User: My target is a Uma2 family endonuclease from Accumulibacter sp. How does my starting nanobody sit on it?

Target: MPRDGRGDDFVDRFAECLGSGPSASYMVRVQNPIVLDERSEPQPDIALVKRANYADRHPTPADVLLIVEVSDTTLDYDRDVKFALYARHGIPEVWLCDVKAGELAVFREPIEGQYRLMHKPTTSETVAPLWVPVVRVAVADVLA

Nanobody: EVQLVESGGGLVQAGGSLRLSCVASGITLRNKVIAWYRQPPGNERDWVATIMGDGELLADSVKGRFTVSRDNAKNTLYLQMNSLEPEDTATYYCWDTLREIWGQGTLVTVSS

Computed backbone of the complex, before any changes:
């Protein structure tokens, strides 16, 4: 997926920070597919999934704890479609890193194909995935 | 108003089992994300487990020994603790992760 070096750096930072938690509980996948249904197999920039053997199958919604998407464009149709898809399949939490704005948006409560809650933590705050609240991410560390 | 009330703590010998309850009022627990934490004496609170829907995720230190479950008819969450060790001694709390609401805690003491 082509993006400038700033976007790649954000992915690396998120992967490092999110990978610092309890290693027996979950895995960090970088740009690897998940299978939402027979016709939907997106490749999120980062997915936290329950630790399991994925050699013979990709993770499904029941395996997914968090998705992080890094975008270097403003709102576009493909991203909006992808977020609606995640919400329809019950993906509990999605983080969107806007490379241009240098901002993080946290989406929660998927209901009827939409996330009902969104907030943007400031660079002075920490944020943690709902599933793994012990993994605290300093926003400044991932948005540097 | 939303309240979470833990119960079921007590004194138990090492190797024993104990089942903790977290009863909610003011909200329906169905589809809520609730975590169990524990605070050992003189230490910070440690994450133990998260329950969301029918799924669970457990901390490394308790995996294989503890399980979590939900009874939606009773608006109650459970933490089943087996093969208890003295290191499991702590005050146990349930916590609504989204609303950031804590219960009052229930003390578990594991003696050797």
């Amino acid at each position: 997926m082509p993006r400038d070096g700033r976007g790649d750096d954000f992915v690396d930072r998120f992967a490092e920070c999110l990978g610092s938690g309890p290693s027996a509980s979950y895995m960090v996948r970088v740009q690897n597919p998940i299978v939402l249904d027979e016709r939907s197999e997106p490749q999120p920039d980062i997915a936290l999934v329950k630790r399991a053997n994925y050699a013979d199958r990709h993770p499904t919604p029941a395996d997914v704890l968090l998705i992080v998407e890094v975008s270097d464009t403003t709102l576009d149709y493909d991203r909006d479609v992808k977020f609606a898809l995640y919400a329809r399949h019950g993906i509990p939490e999605v983080w969107l890193c806007d490379v241009k704005a240098g901002e993080l948006a946290v989406f929660r409560e998927p209901i009827e194909g939409q996330y009902r809650l969104m907030h943007k933590p400031t660079t002075s705050e920490t944020v943690a995935p709902l599933w793994v609240p012990v993994v605290r991410v300093a926003v400044a560390d991932v948005l540097a | 108003e939303v309240q979470l009330v833990e119960s079921g703590g007590g004194l138990v010998q090492a190797g024993g089992s104990l089942r903790l309850s977290c009863v909610a009022s003011g909200i329906t627990l169905r589809n809520k994300v609730i975590a169990w934490y524990r605070q050992p004496p003189g230490n910070e609170r440690d994450w133990v487990a998260t329950i969301m829907g029918d799924g669970e995720l457990l901390a490394d230190s308790v995996k294989g020994r503890f399980t979590v479950s939900r009874d939606n008819a009773k608006n109650t969450l459970y933490l089943q603790m087996n093969s208890l060790e003295p290191e499991d001694t702590a005050t146990y709390y349930c916590w609504d992760t989204l609303r950031e609401i804590w219960g009052q805690g229930t003390l578990v003491t594991v003696s050797s």

Advisor: All structures and binding effects here are computed, not measured, and numbering is sequential along each chain. The binder gathers around target residues Leu130 to Val134. Its Val33 and Thr97 meet target Leu130, its CDR2 residues Thr50, Met52 and Leu57 surround target Trp131, and its Tyr37, Trp47 and Trp95 lie against target Pro133. Binder Leu58, Asp60 and Lys63 hydrogen-bond to a second target loop, Pro22 to Ser25.

User: Characterise changing binder leucine 58 to valine. Its backbone hydrogen-bonds to target Ser25.

Advisor: Predicted binding is essentially unchanged. Valine keeps the bond, probably because it needs only the backbone. The parent sequence, meaning the best design so far, stays as it is.

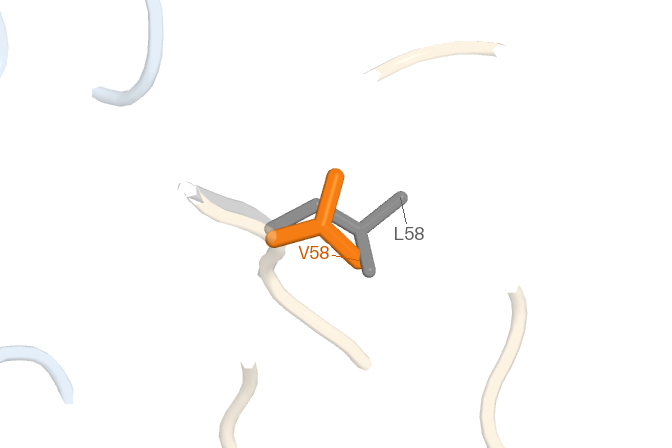
Leucine 58 to valine, with no target residue near enough to draw; close-ups show old side chains gray, new ones orange and target residues blue. The close-ups each come from a single predicted structure, whose polar contacts are dashed; the text follows the consensus of the predictions, so the two can differ.

User: How would valine 33 to alanine, glycine 55 to asparagine and leucine 57 to histidine fare together? On the target, the valine contacts Leu130, the glycine grazes Lys50 and Trp131, and the leucine meets Ser25 and Trp131.

Advisor: Likely far worse than the parent sequence. No reliable pose emerges, so lost hydrophobic packing is only a possible cause.

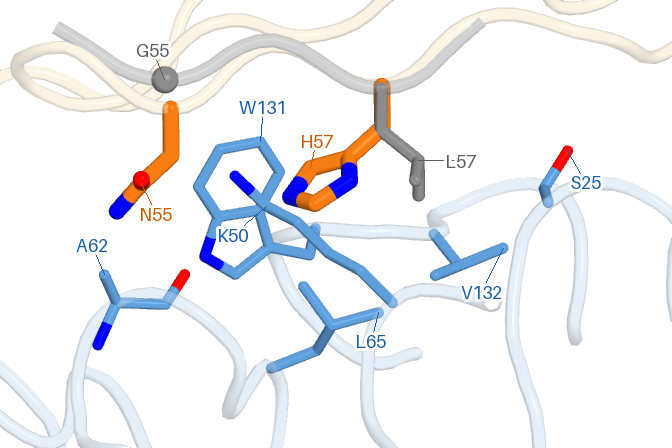
Leucine 57 to histidine and glycine 55 to asparagine, overlaid on the parent pose near target Ser25, Lys50 and Trp131.

User: How does binding shift with glycine 55 to isoleucine plus leucine 58 to methionine? The glycine skims target Lys50 and Trp131; the leucine's backbone bonds to target Ser25.

Advisor: It shifts sharply downward in the prediction, with no dependable pose. Isoleucine may crowd the glycine's space, but neither change is isolated.

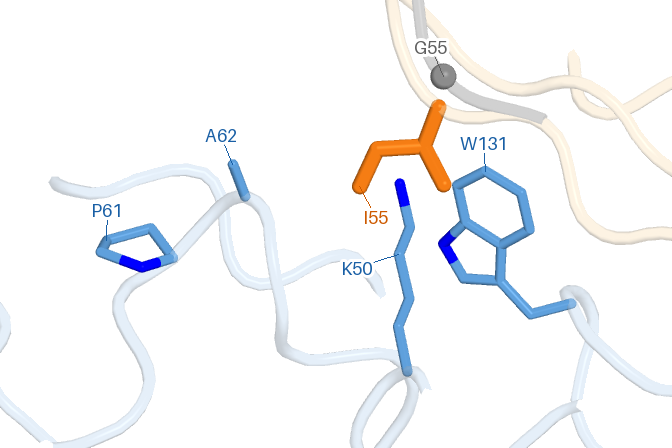
Glycine 55 to isoleucine, overlaid on the parent pose near target Lys50 and Trp131.

User: Is a variant with glycine 55 to proline, alanine 59 to tyrosine and leucine 98 to isoleucine a better binder? On the target, the glycine brushes Lys50 and Trp131, the alanine grazes Ser25, and the leucine contacts Glu109 and Leu117.

Advisor: No, it is predicted to be much poorer. Its placement is uncertain, so contacts cannot say why, though proline might distort CDR2.

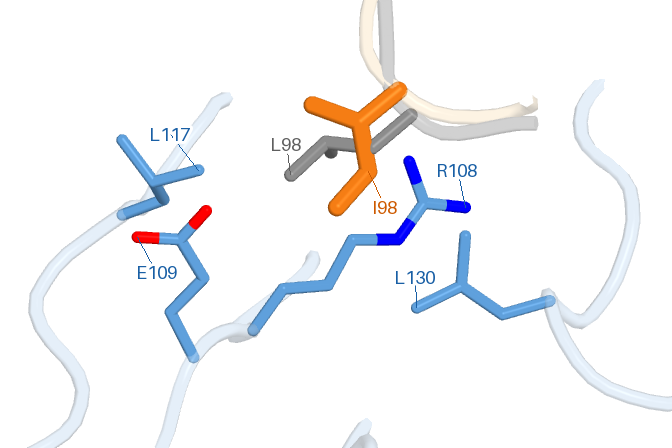
Leucine 98 to isoleucine, overlaid on the parent pose near target Glu109 and Leu117.

User: How would alanine 35 to tryptophan with glutamate 56 to methionine alter the interaction? The alanine just reaches target Pro133, and the glutamate grazes target Lys50 and Trp131.

Advisor: They are expected to weaken it. No clear pose results; perhaps tryptophan is too bulky here.

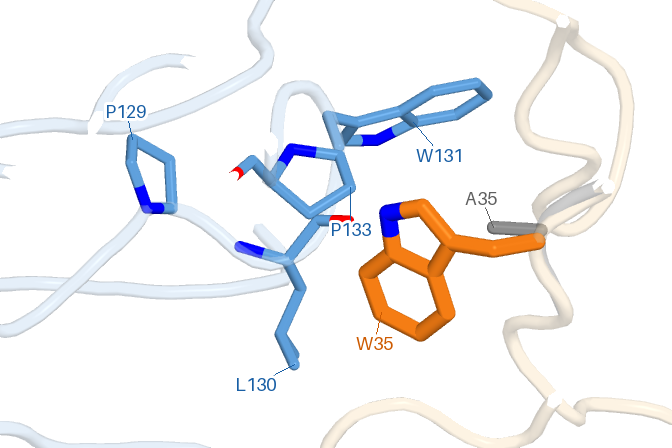
Alanine 35 to tryptophan, overlaid on the parent pose near target Trp131 and Pro133.

User: Characterise glycine 55 to tyrosine plus threonine 97 to serine. The glycine skims target Lys50 and Trp131; the threonine rests on target Leu130.

Advisor: Predicted binding is severely impaired, and the pose is unresolved. Bulk at binder position 55 is a recurring suspect, although other changes accompany it each time.

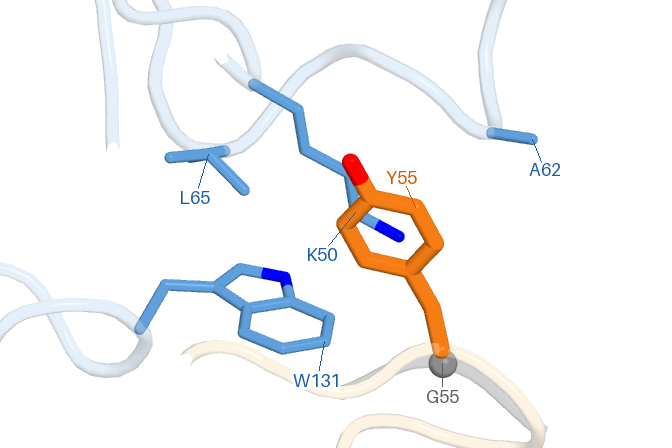
Glycine 55 to tyrosine, overlaid on the parent pose near target Lys50, Leu65 and Trp131.

User: Were the binder to carry methionine 52 to arginine and glycine 55 to serine, how would it fare? The methionine contacts target Pro92 and Trp131; the glycine brushes target Lys50 and Trp131.

Advisor: Likely better, and this becomes the parent sequence. Arginine keeps methionine's contacts and hydrogen-bonds to the backbone of target Gly90. Serine bonds to target Lys50 and lies against Trp131. Either new bond could contribute.

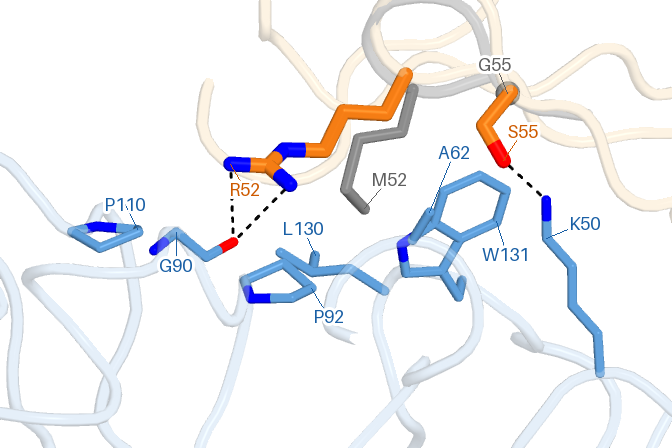
Methionine 52 to arginine and glycine 55 to serine, with target Lys50, Gly90, Pro92 and Trp131.

User: How does binding shift with serine 55 to valine, given serine's bond to target Lys50 and contact with Trp131?

Advisor: Downward, in the prediction. Valine still meets target Trp131, but its side chain cannot hydrogen-bond. Branched, nonpolar bulk probably suits this spot poorly.

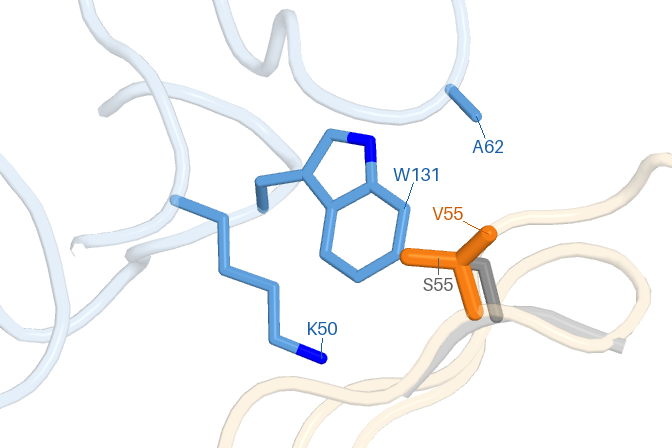
Serine 55 to valine, with target Lys50, Ala62 and Trp131.

User: Do glutamate 56 to serine and leucine 98 to tyrosine make a better binder? The glutamate grazes target Lys50 and Trp131; the leucine contacts target Glu109, Leu117 and Leu130.

Advisor: No, a poorer one is predicted. Serine stays peripheral, while tyrosine meets target Arg108 and Glu109 but leaves both leucines. That lost packing may outweigh a new salt bridge from binder Lys32 to target Glu109.

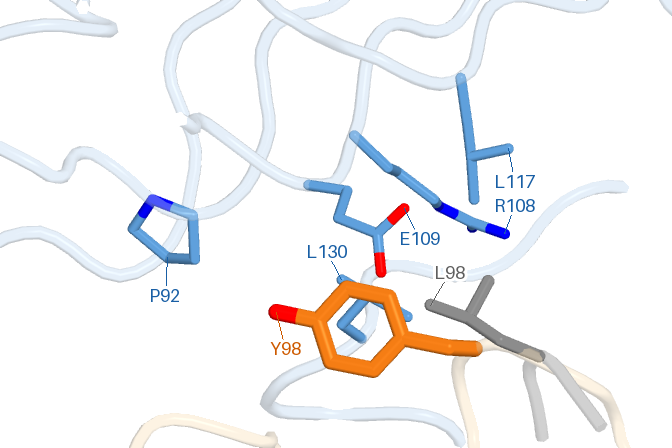
Leucine 98 to tyrosine, with target Arg108, Glu109, Leu117 and Leu130.

User: How would isoleucine 51 to valine with leucine 98 to phenylalanine affect the interaction? The isoleucine skims target Trp131; the leucine meets target Glu109, Leu117 and Leu130.

Advisor: They are predicted to weaken it. Valine remains marginal, and phenylalanine keeps only target Leu117, suggesting that a flat ring fits less well than leucine.

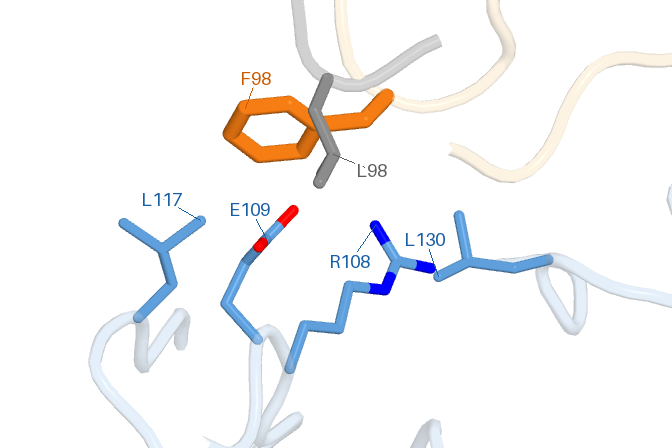
Leucine 98 to phenylalanine, with target Glu109, Leu117 and Leu130.

User: Characterise threonine 97 to phenylalanine. In this parent sequence, the threonine only brushes target Leu130.

Advisor: Computed binding is greatly impaired. The ring lies against target Arg108 and Leu130, so contacts alone do not explain the drop. It may be too large for the site.

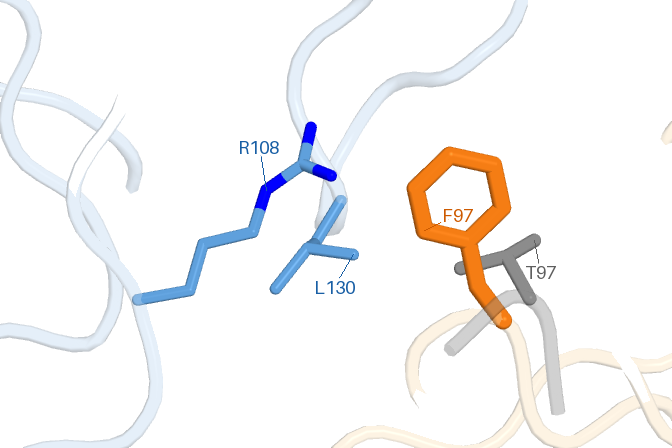
Threonine 97 to phenylalanine, with target Arg108 and Leu130.

User: How would glutamate 56 to threonine fare? The glutamate lightly touches target Lys50 and Trp131.

Advisor: Likely on par with the parent sequence, which stays. Threonine's backbone bonds to target Lys50, but binder Leu57 loses target Leu65 and Val132, possibly cancelling the gain.

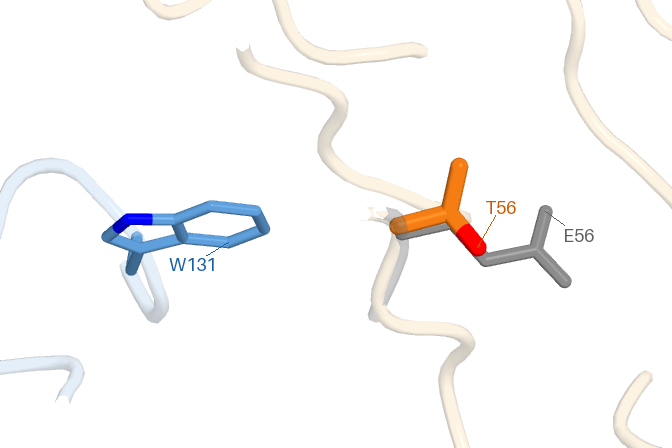
Glutamate 56 to threonine, with target Trp131.

User: How does binding shift with arginine 52 to alanine? The arginine bonds to target Gly90 and rests against Pro92 and Trp131.

Advisor: It is predicted to fall. Alanine retains only target Trp131, which suggests that arginine's reach and hydrogen bond matter in their own right.

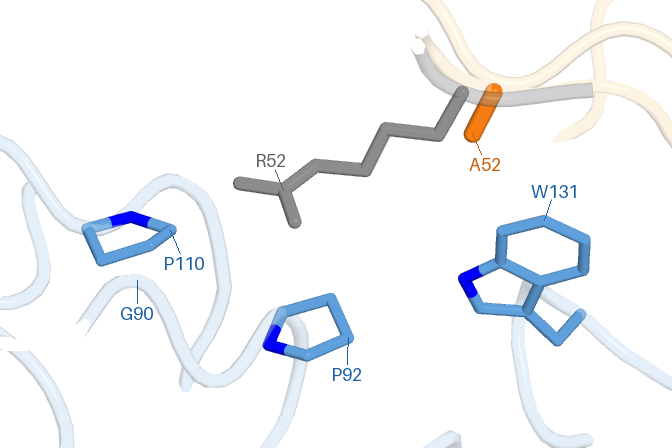
Arginine 52 to alanine, with target Gly90, Pro92 and Trp131.

User: Does valine 33 to isoleucine make a better binder? The valine contacts target Leu130.

Advisor: Yes, it is predicted to, and it becomes the parent sequence. Isoleucine reaches both target Leu130 and Trp131, its extra carbon apparently filling hydrophobic space.

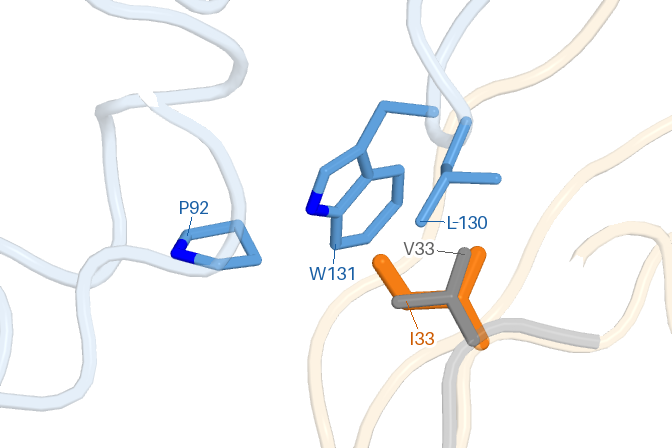
Valine 33 to isoleucine, with target Pro92, Leu130 and Trp131.

User: How would arginine 52 to tryptophan plus threonine 97 to phenylalanine alter the interaction? The arginine engages target Gly90, Pro92 and Trp131, and the threonine target Leu130.

Advisor: They are expected to weaken it greatly, leaving no trustworthy pose. The phenylalanine is already unfavorable alone, so tryptophan's share is unclear.

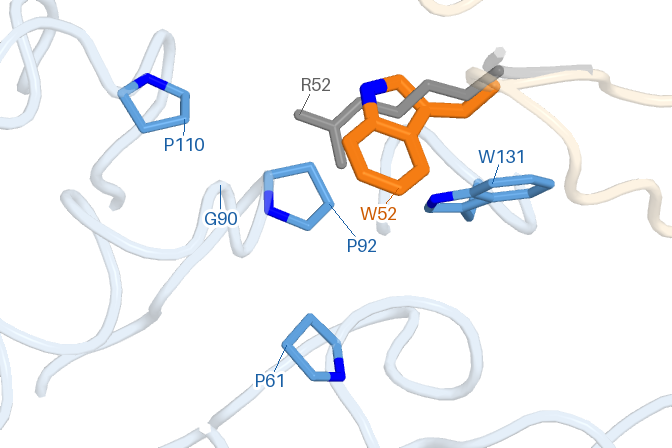
Arginine 52 to tryptophan, overlaid on the parent pose near target Gly90, Pro92 and Trp131.

User: Characterise isoleucine 51 to valine with arginine 99 to aspartate. The isoleucine grazes target Trp131; the arginine forms a salt bridge with target Glu109.

Advisor: Modelled binding is about unchanged, so neither is kept. Valine stays marginal and the bridge disappears. It may be dispensable, or offset by binder Trp47 and Trp95 gaining target Pro22 and Pro133, respectively.

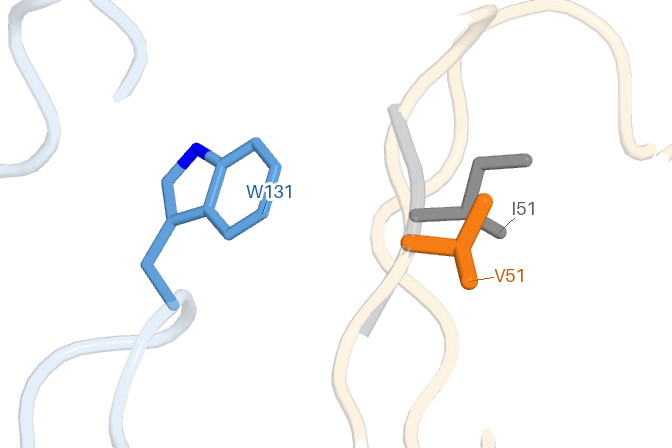
Isoleucine 51 to valine, with target Trp131.

User: Were the binder to carry threonine 50 to isoleucine, how would it fare? The threonine lies against target Trp131 and hydrogen-bonds to its backbone.

Advisor: Likely far worse. Isoleucine touches target Trp131 and Pro133 but loses the bond, while binder Tyr37 and Trp47 lose that proline. The hydroxyl probably anchors this loop.

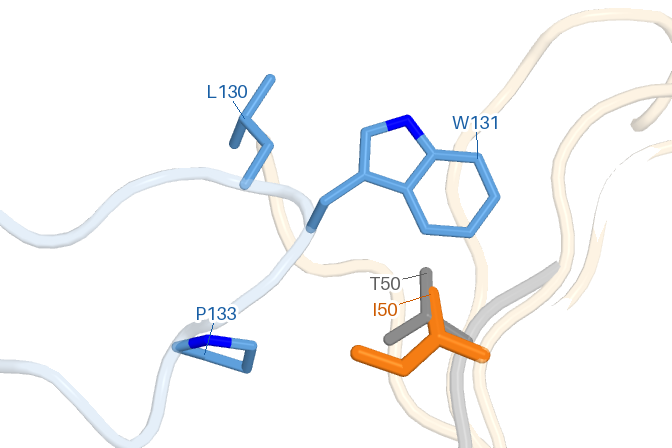
Threonine 50 to isoleucine, with target Leu130, Trp131 and Pro133.

User: How does binding shift with isoleucine 51 to threonine, serine 55 to glycine and threonine 97 to valine? On the target, the isoleucine skims Trp131, the serine bonds to Lys50 and contacts Trp131, and the threonine meets Leu130.

Advisor: Upward, in the prediction, and all three enter the parent sequence. Binder Thr51 stays marginal, Gly55 gives up serine's bond, and Val97 keeps target Leu130. Binder Trp47 and Asp60 gain target Pro22, and binder Trp95 gains target Pro133. Valine, threonine's size but nonpolar, may suit the leucine better, though no single change can be credited.

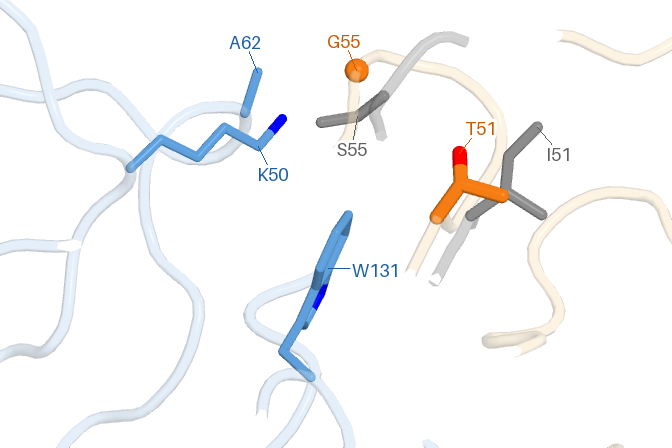
Serine 55 to glycine and isoleucine 51 to threonine, with target Lys50, Ala62 and Trp131.

User: Which design is best overall?

Advisor: That last variant, predicted to bind far better than the start, with a confidently modelled interface. It carries valine 33 to isoleucine, isoleucine 51 to threonine, methionine 52 to arginine and threonine 97 to valine.

Final sequence: EVQLVESGGGLVQAGGSLRLSCVASGITLRNKIIAWYRQPPGNERDWVATTRGDGELLADSVKGRFTVSRDNAKNTLYLQMNSLEPEDTATYYCWDVLREIWGQGTLVTVSS

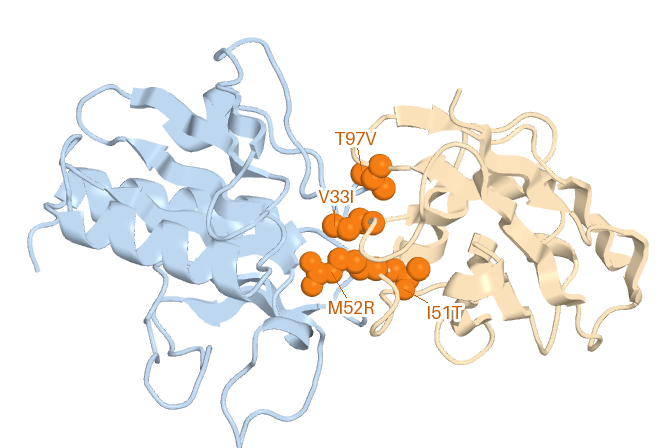
The final complex, with the target pale blue, the binder pale orange and side chains differing from the start as orange spheres.

User: What does this target want from a binder?

Advisor: The predictions favor close packing around target Leu130, Trp131 and Pro133, secured by hydrogen bonds to the target's backbone. On the binder, single changes best support Thr50 with its hydroxyl, the long donor Arg52 and the hydrophobic Ile33. Combined changes suggest glycine or serine at 55, a compact residue such as valine at 97, and leucine at 98. Binder Tyr37, Trp47 and Trp95 surround target Pro133, while binder Leu57, Leu58, Asp60 and Lys63 hold the target's Pro22 to Ser25 loop.

Binder positions 51, 56, 58 and 99 tolerate some variation. The predictions argue against losing the hydroxyl at 50, truncating 52 or placing a ring at 97, and, less directly, against rings at 98 or bulk at 35 and 55.